# Nanobody design against a DUF3240 protein

The target is a DUF3240 domain-containing protein from Alphaproteobacteria, and the sequence may cover just one domain.

Target sequence: MTLCLLTITTPSAVEDVIVDWFLEQEDIGDFNSMPAFGHGSHEGKMSVAERVTGRSRKTMFQLHLSLPTVERILAKLKKDFAGTEIHYMMSPLMRAGDLTAYEA

Starting nanobody: EVQLQASGGGLVQAGGSLRLSCAASRSLDDFLTVGWYRQAPGKQRELVASIVGGSYKRYPDSVKGRFAISRDNAENTVYLQMNSLKPEDTAVYYCNTVLDDGEQFWGQGTQVTVSS

Modelled complex:
Amino acid sequence: MTLCLLTITTPSAVEDVIVDWFLEQEDIGDFNSMPAFGHGSHEGKMSVAERVTGRSRKTMFQLHLSLPTVERILAKLKKDFAGTEIHYMMSPLMRAGDLTAYEA
Amino acid sequence: EVQLQASGGGLVQAGGSLRLSCAASRSLDDFLTVGWYRQAPGKQRELVASIVGGSYKRYPDSVKGRFAISRDNAENTVYLQMNSLKPEDTAVYYCNTVLDDGEQFWGQGTQVTVSS
Repeated sequence: MTLCLLTITTPSAVEDVIVDWFLEQEDIGDFNSMPAFGHGSHEGKMSVAERVTGRSRKTMFQLHLSLPTVERILAKLKKDFAGTEIHYMMSPLMRAGDLTAYEA
Repeated sequence: EVQLQASGGGLVQAGGSLRLSCAASRSLDDFLTVGWYRQAPGKQRELVASIVGGSYKRYPDSVKGRFAISRDNAENTVYLQMNSLKPEDTAVYYCNTVLDDGEQFWGQGTQVTVSS
């Protein structure tokens, strides 16, 4: 079973909504969030302040999940948040875990 | 600028129903979220219902199963159907919209009073 790093970027205003949504999914374990700025061609629902600075405030989530779980989560996100600008990346992940459980 | 006009409040007996409407001055698709908040005297404003991304609906436990949020994009209008009303639902209800960075716009409140 392929372990994947799923990276999801969302507007900053929905961070708490997305956190709660992830926590409701039975097969999602721990995940991280971090602030980010988006630059580029898709602006979303920008405030006046964001239009002045030329960048948008984003939250980036990182999850490590099996490939089948990633596919299911992306399909659900697409359905539930169709009108929200969400960007995703999937990459293969060699390993992930708590350091105390690490064994070479 | 965004103008939000809330209506539909009134006096109702416990167990009754009301439907609130909030007309927006621009397309609801311009906003990340649309929703309803309420504030009772001496209390903080609290979320009652929201739609995120046009489809994902959220409710606090205090109203879940009794209240339903919906939207009509053709009319730029957000609705709150309130059923099985209780005296503790008495508050001023405000409609709200939010942009990607958290900038908010608020409507005028509409009073809902539930008598026992």

Numbering runs sequentially along each chain, without an antibody scheme. All structures and outcomes here are computed, not measured.

The target's site combines a largely hydrophobic patch (Val14, Val17, Trp21, Phe81) with an acidic rim (Asp20, Glu24, Asp80, Glu85) and a loop around Lys45. Initially, the binder's CDR2 covers much of the patch, CDR1 adjoins it, and CDR3 reaches the loop.

## Trial 1: positions 32 and 52

Swapping binder Leu32 to Val and Val52 to Phe is predicted to harm affinity. Leu32 rests on target Pro11, Ala13, Val14 and Thr84, and Val52 on Val14, Val17 and Phe81. The variant has no reliable pose. Shortening one side chain may leave a gap, while enlarging the other may crowd the patch.

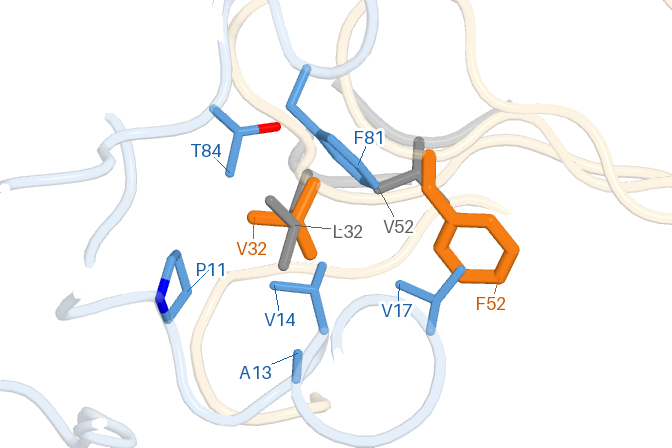
Leu32 to Val and Val52 to Phe near target Val14, Val17 and Phe81, with old side chains gray, new ones orange and target residues blue. The close-ups each come from a single predicted structure, whose polar contacts are dashed; some don't hold up in repeat predictions, and the text doesn't count them.

## Trial 2: positions 53 and 100

With Gly53 to Asn and Asp100 to Tyr, the binder is predicted to bind far less avidly than the running best. Gly53 makes a backbone hydrogen bond with target Gly83, as Asp100 does with Ala13 and Lys45. No convincing pose emerges, perhaps because added bulk disrupts these close approaches.

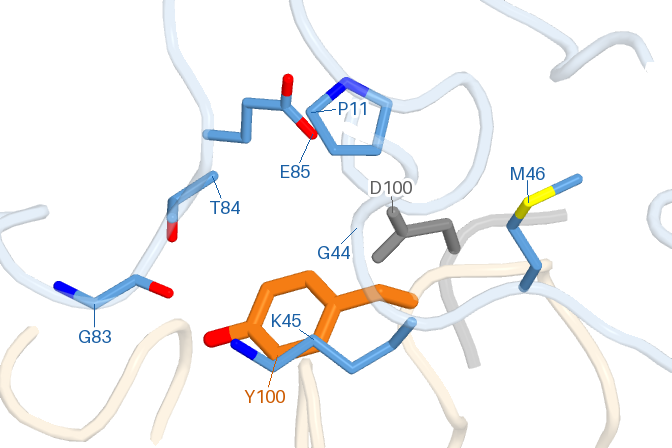
Asp100 to Tyr, overlaid on the earlier pose near target Pro11, Lys45 and Glu85.

## Trial 3: position 56

Under Tyr56 to Lys, predicted binding is much worse. The binder's tyrosine lies against target Val17, Trp21, Asp80 and Phe81 and hydrogen-bonds to Glu24. Lysine leaves the pose uncertain, suggesting that a charge suited to the rim cannot replace the ring's packing.

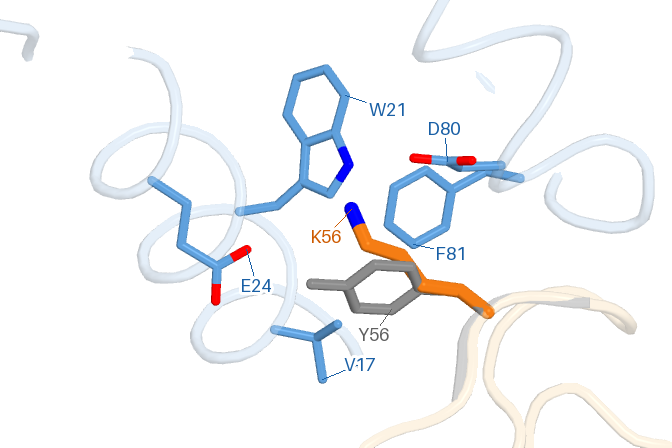
Tyr56 to Lys, overlaid on the earlier pose near target Val17, Trp21 and Phe81.

## Trial 4: positions 58 and 102

The expected effect of Arg58 to Tyr and Gly102 to Gln on affinity is beneficial. Binder Tyr58 keeps contact with target Val17 and trades the Asp20 salt bridge for packing and a hydrogen bond. Gln102 reaches target Arg57, while binder Lys64 pairs with target Glu24. CDR3 contacts also shift, so credit is hard to assign. Both swaps carry forward.

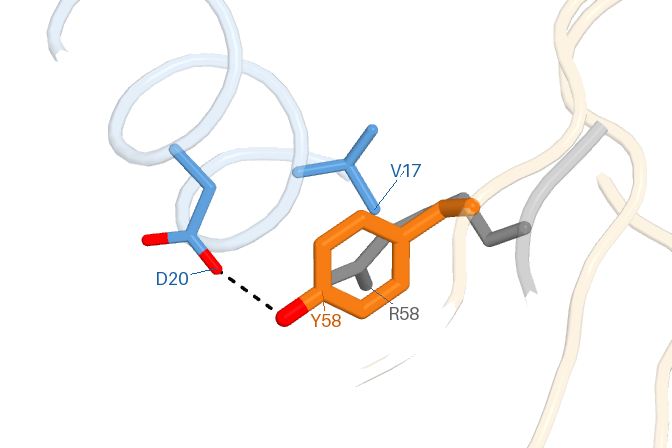
Arg58 to Tyr beside target Val17 and Asp20.

## Trial 5: positions 53 and 58

The variant with Gly53 to Ser and Tyr58 to Arg is expected to bind less avidly than the running best. Binder Ser53 adds packing around target Gly83 and hydrogen bonds to Thr84. Arg58 regains its salt bridge but stops packing against Asp20, and binder Lys64 loses target Glu24. The new contacts apparently fail to compensate.

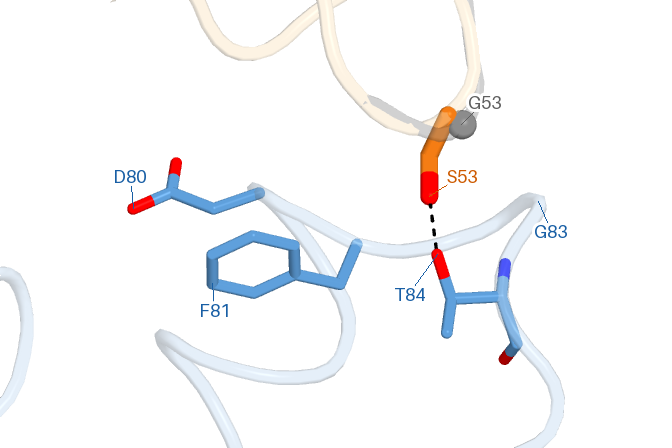
Gly53 to Ser beside target Phe81, Gly83 and Thr84.

## Trial 6: position 100

Under Asp100 to Ser, modelled binding is better. The binder's aspartate hydrogen-bonds to the backbone of target Ser47 but sits close to Glu50, another negative charge. Serine only grazes Lys45, and binder Asp101 settles against target Met46 and Ser47. Relief of repulsion plausibly explains the gain. Ser100 joins the running best.

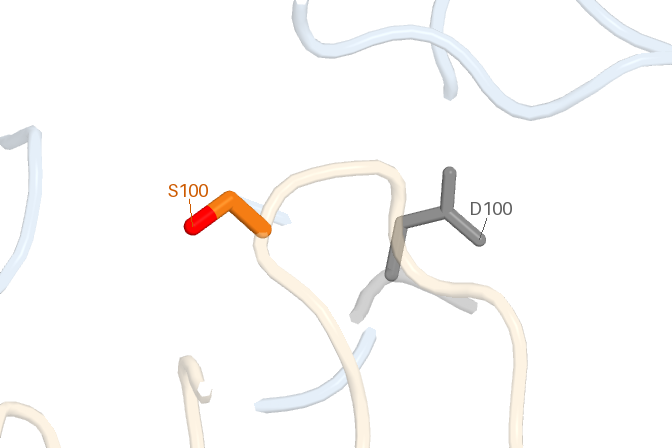
Asp100 to Ser, with the old binder overlaid on the new pose and no target residue close enough to draw.

## Trial 7: position 101

For Asp101 to Met, the computed effect on affinity is strongly detrimental. The binder adopts a different pose, with methionine against target Glu24, away from Met46 and Ser47. Aspartate may help hold CDR3 on that loop, so removing an acid is no general remedy.

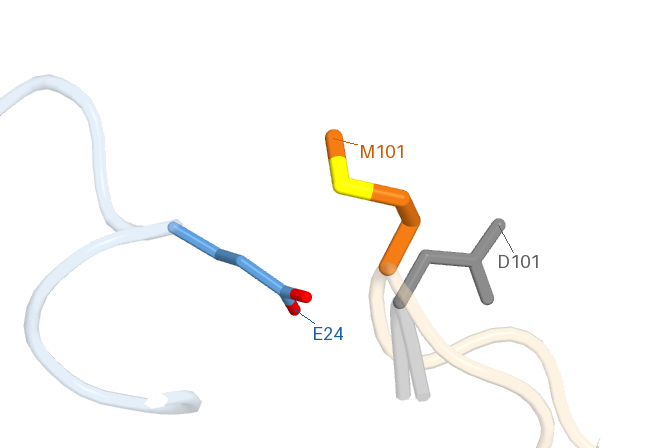
Asp101 to Met near target Glu24, with the old binder overlaid on the new pose.

## Trial 8: positions 52 and 58

With Val52 to Ile and Tyr58 to Phe, the binder is predicted to bind less avidly than the running best. Ile52 touches the same target residues as valine. Phe58 keeps the packing but lacks the hydroxyl that bonds to target Asp20. That loss could explain the result, as could isoleucine's extra bulk.

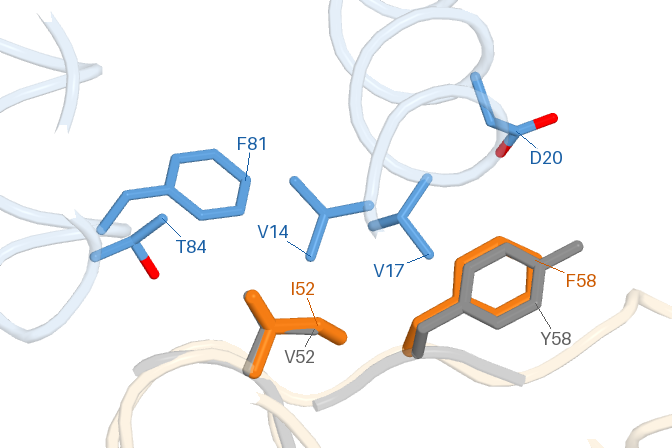
Val52 to Ile and Tyr58 to Phe near target Val14, Val17, Asp20 and Phe81.

## Trial 9: positions 28 and 54

Under Leu28 to Ile and Gly54 to Leu, predicted binding improves. Neither original residue makes lasting target contact, nor does Ile28. Binder Leu54, however, covers target Ala82 and Gly83 and forms a backbone hydrogen bond with Ala82, making it the likelier contributor. Both swaps are kept.

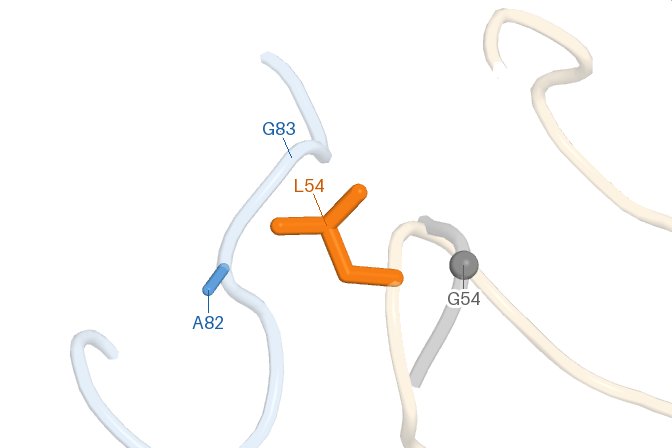
Gly54 to Leu beside target Ala82 and Gly83.

## Trial 10: positions 54 and 58

Swapping Leu54 to Ile and Tyr58 to Arg has essentially no expected effect on affinity. Binder Ile54 preserves leucine's contacts, Arg58 restores the salt bridge to target Asp20, and binder Val52 loses target Val14. Arginine thus seems tolerable here, though the swaps could offset each other. The running best stands.

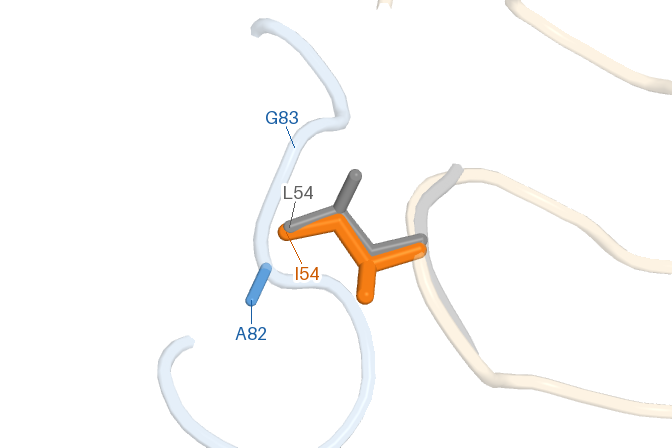
Leu54 to Ile beside target Ala82 and Gly83.

## Trial 11: position 56

The Tyr56 to Val variant is expected to bind far less avidly than the running best, and it has no dependable pose. Valine is hydrophobic but probably too small to span target Val17, Trp21 and Phe81 as the ring does.

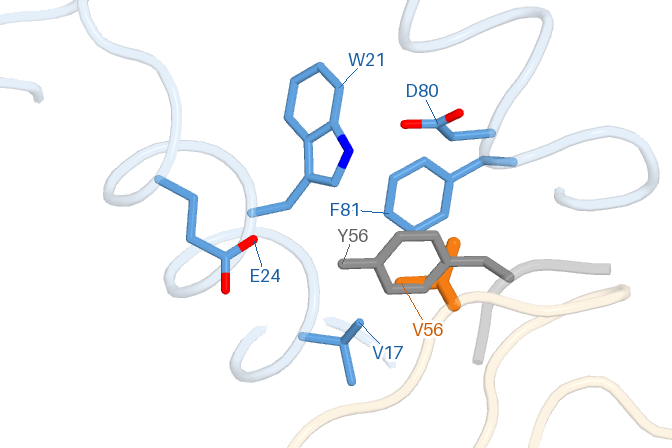
Tyr56 to Val near target Val17, Trp21 and Phe81.

## Trial 12: positions 57, 99 and 100

Under Lys57 to Leu, Leu99 to Asp and Ser100 to His, computed binding is better. Binder positions 57 and 99 make no persistent contact before or after. His100 hydrogen-bonds to target Glu85, which serine did not, and binder Leu32 gains contact with target Thr84. Histidine is a plausible but unisolated cause. All three swaps carry forward.

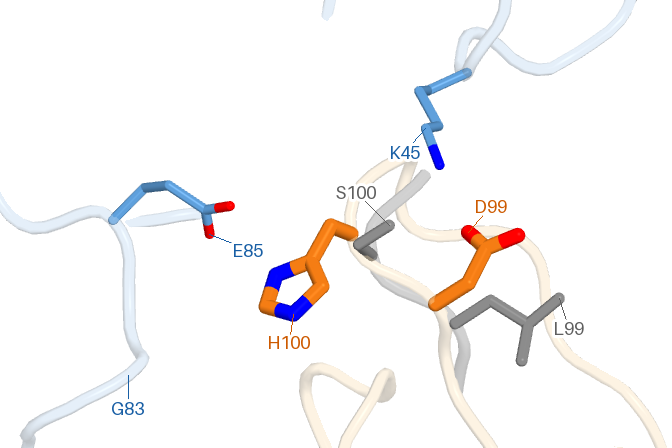
Ser100 to His and Leu99 to Asp, with target Lys45, Gly83 and Glu85.

## Trial 13: positions 32 and 56

The predicted effect of Leu32 to Ile and Tyr56 to Ser on affinity is severely detrimental. Both original binder residues pack against the target's hydrophobic surface, and the variant cannot be placed reliably. Losing the ring could suffice, so isoleucine's role is unclear.

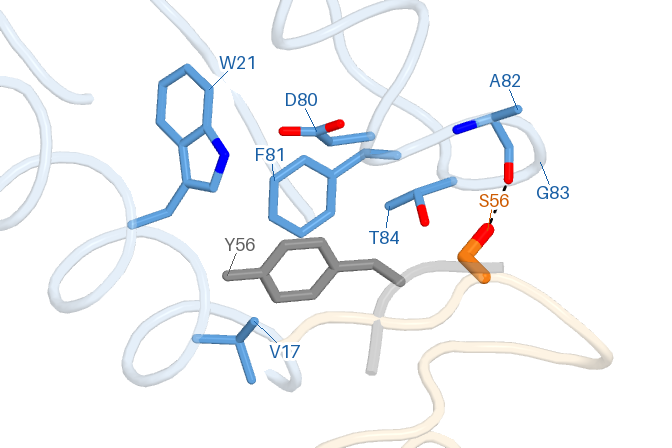
Tyr56 to Ser near target Val17, Trp21 and Phe81.

## Trial 14: positions 32, 33 and 58

With Leu32 to Gln, Thr33 to Ile and Tyr58 to Arg, the binder is predicted to bind less avidly than the running best. Polar Gln32 only brushes target Pro11 and Val14, where leucine packed. Ile33 adds packing on Ala13 and Val14, and Arg58 pairs with Asp20, but binder Val52 loses Val14. Poorer hydrophobic fit may outweigh the additions.

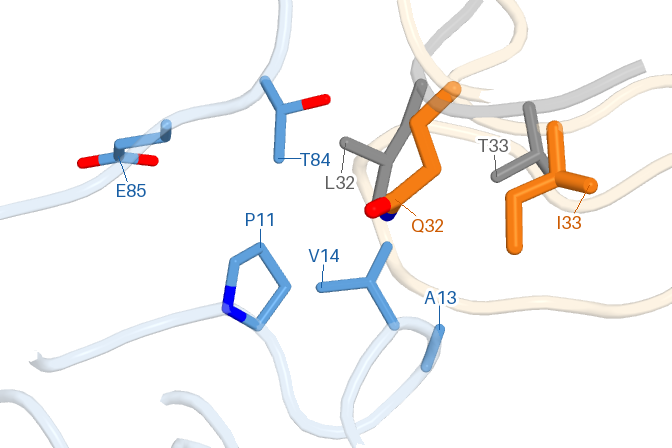
Leu32 to Gln and Thr33 to Ile near target Pro11, Ala13 and Val14.

## Trial 15: positions 52, 98 and 101

Under Val52 to Glu, Val98 to Lys and Asp101 to Gly, modelled binding is much worse, with no trustworthy pose. Glutamate would bring charge into the target's hydrophobic patch, while glycine removes the side chain lying against target Lys45 and Met46. Binder Val98 only skimmed target Ala13. Any of the swaps could contribute.

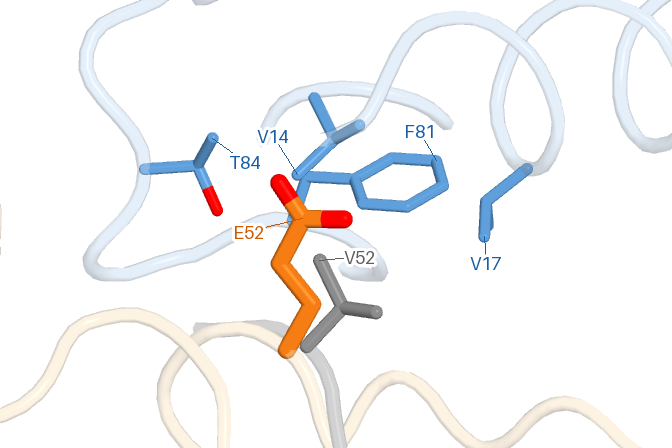
Val52 to Glu, overlaid on the earlier pose near target Val14, Val17 and Phe81.

## Trial 16: positions 54 and 56

For Leu54 to Ser and Tyr56 to Arg, the expected effect on affinity is strongly detrimental. Binder Ser54 hydrogen-bonds to target Ala82 but loses leucine's packing. Arg56 retains Trp21 and Phe81 and forms a salt bridge with Glu24, yet gives up Val17 and Asp80. Binder Tyr58 also loses its hydrogen bond. Polar contacts again seem a poor substitute for the ring.

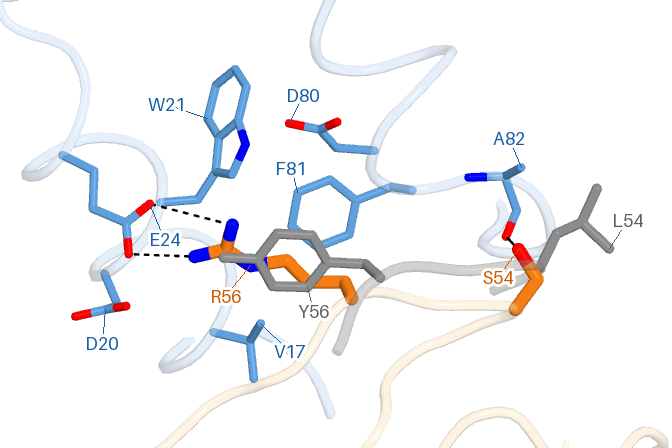
Tyr56 to Arg and Leu54 to Ser near target Trp21, Glu24, Phe81 and Ala82.

## What this target wants

The best design comes from trial 12, with a confidently modelled interface and far better predicted binding than the start. It carries Ile28, Leu54, Leu57, Tyr58, Asp99, His100 and Gln102.

Final nanobody: EVQLQASGGGLVQAGGSLRLSCAASRSIDDFLTVGWYRQAPGKQRELVASIVGLSYLYYPDSVKGRFAISRDNAENTVYLQMNSLKPEDTAVYYCNTVDHDQEQFWGQGTQVTVSS

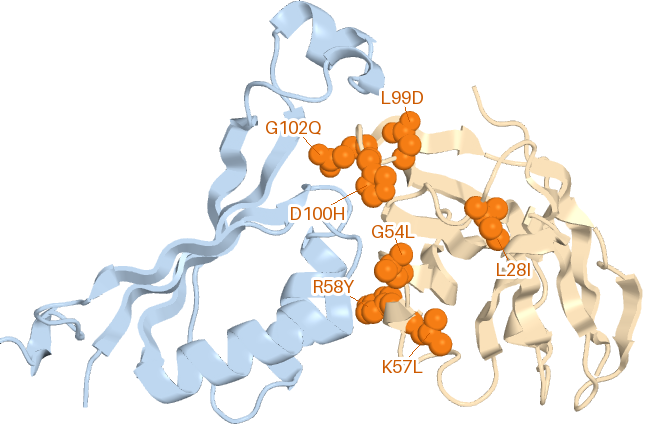
The final complex, with the target pale blue, the binder pale orange and changed side chains as orange spheres.

The predictions favor covering the target's hydrophobic patch with binder Tyr56, flanked by compact Val52 and by Leu32. The evidence is strongest for Tyr56, since the other two were never changed alone. A branched hydrophobic residue at binder position 54 suits target Ala82 and Gly83. At 58, tyrosine offers both packing and a hydrogen bond to target Asp20, though arginine can be tolerated.

In CDR3, they favor polar residues: His100 toward target Glu85, Asp101 against Lys45 and Met46, and Gln102 bonding to the backbone of Ser12, Ala13 and Arg57.

They argue against small or charged replacements for binder Tyr56, an acid at 100 and methionine at 101. More tentatively, they discourage bulk or charge at 52 and replacing Gly53.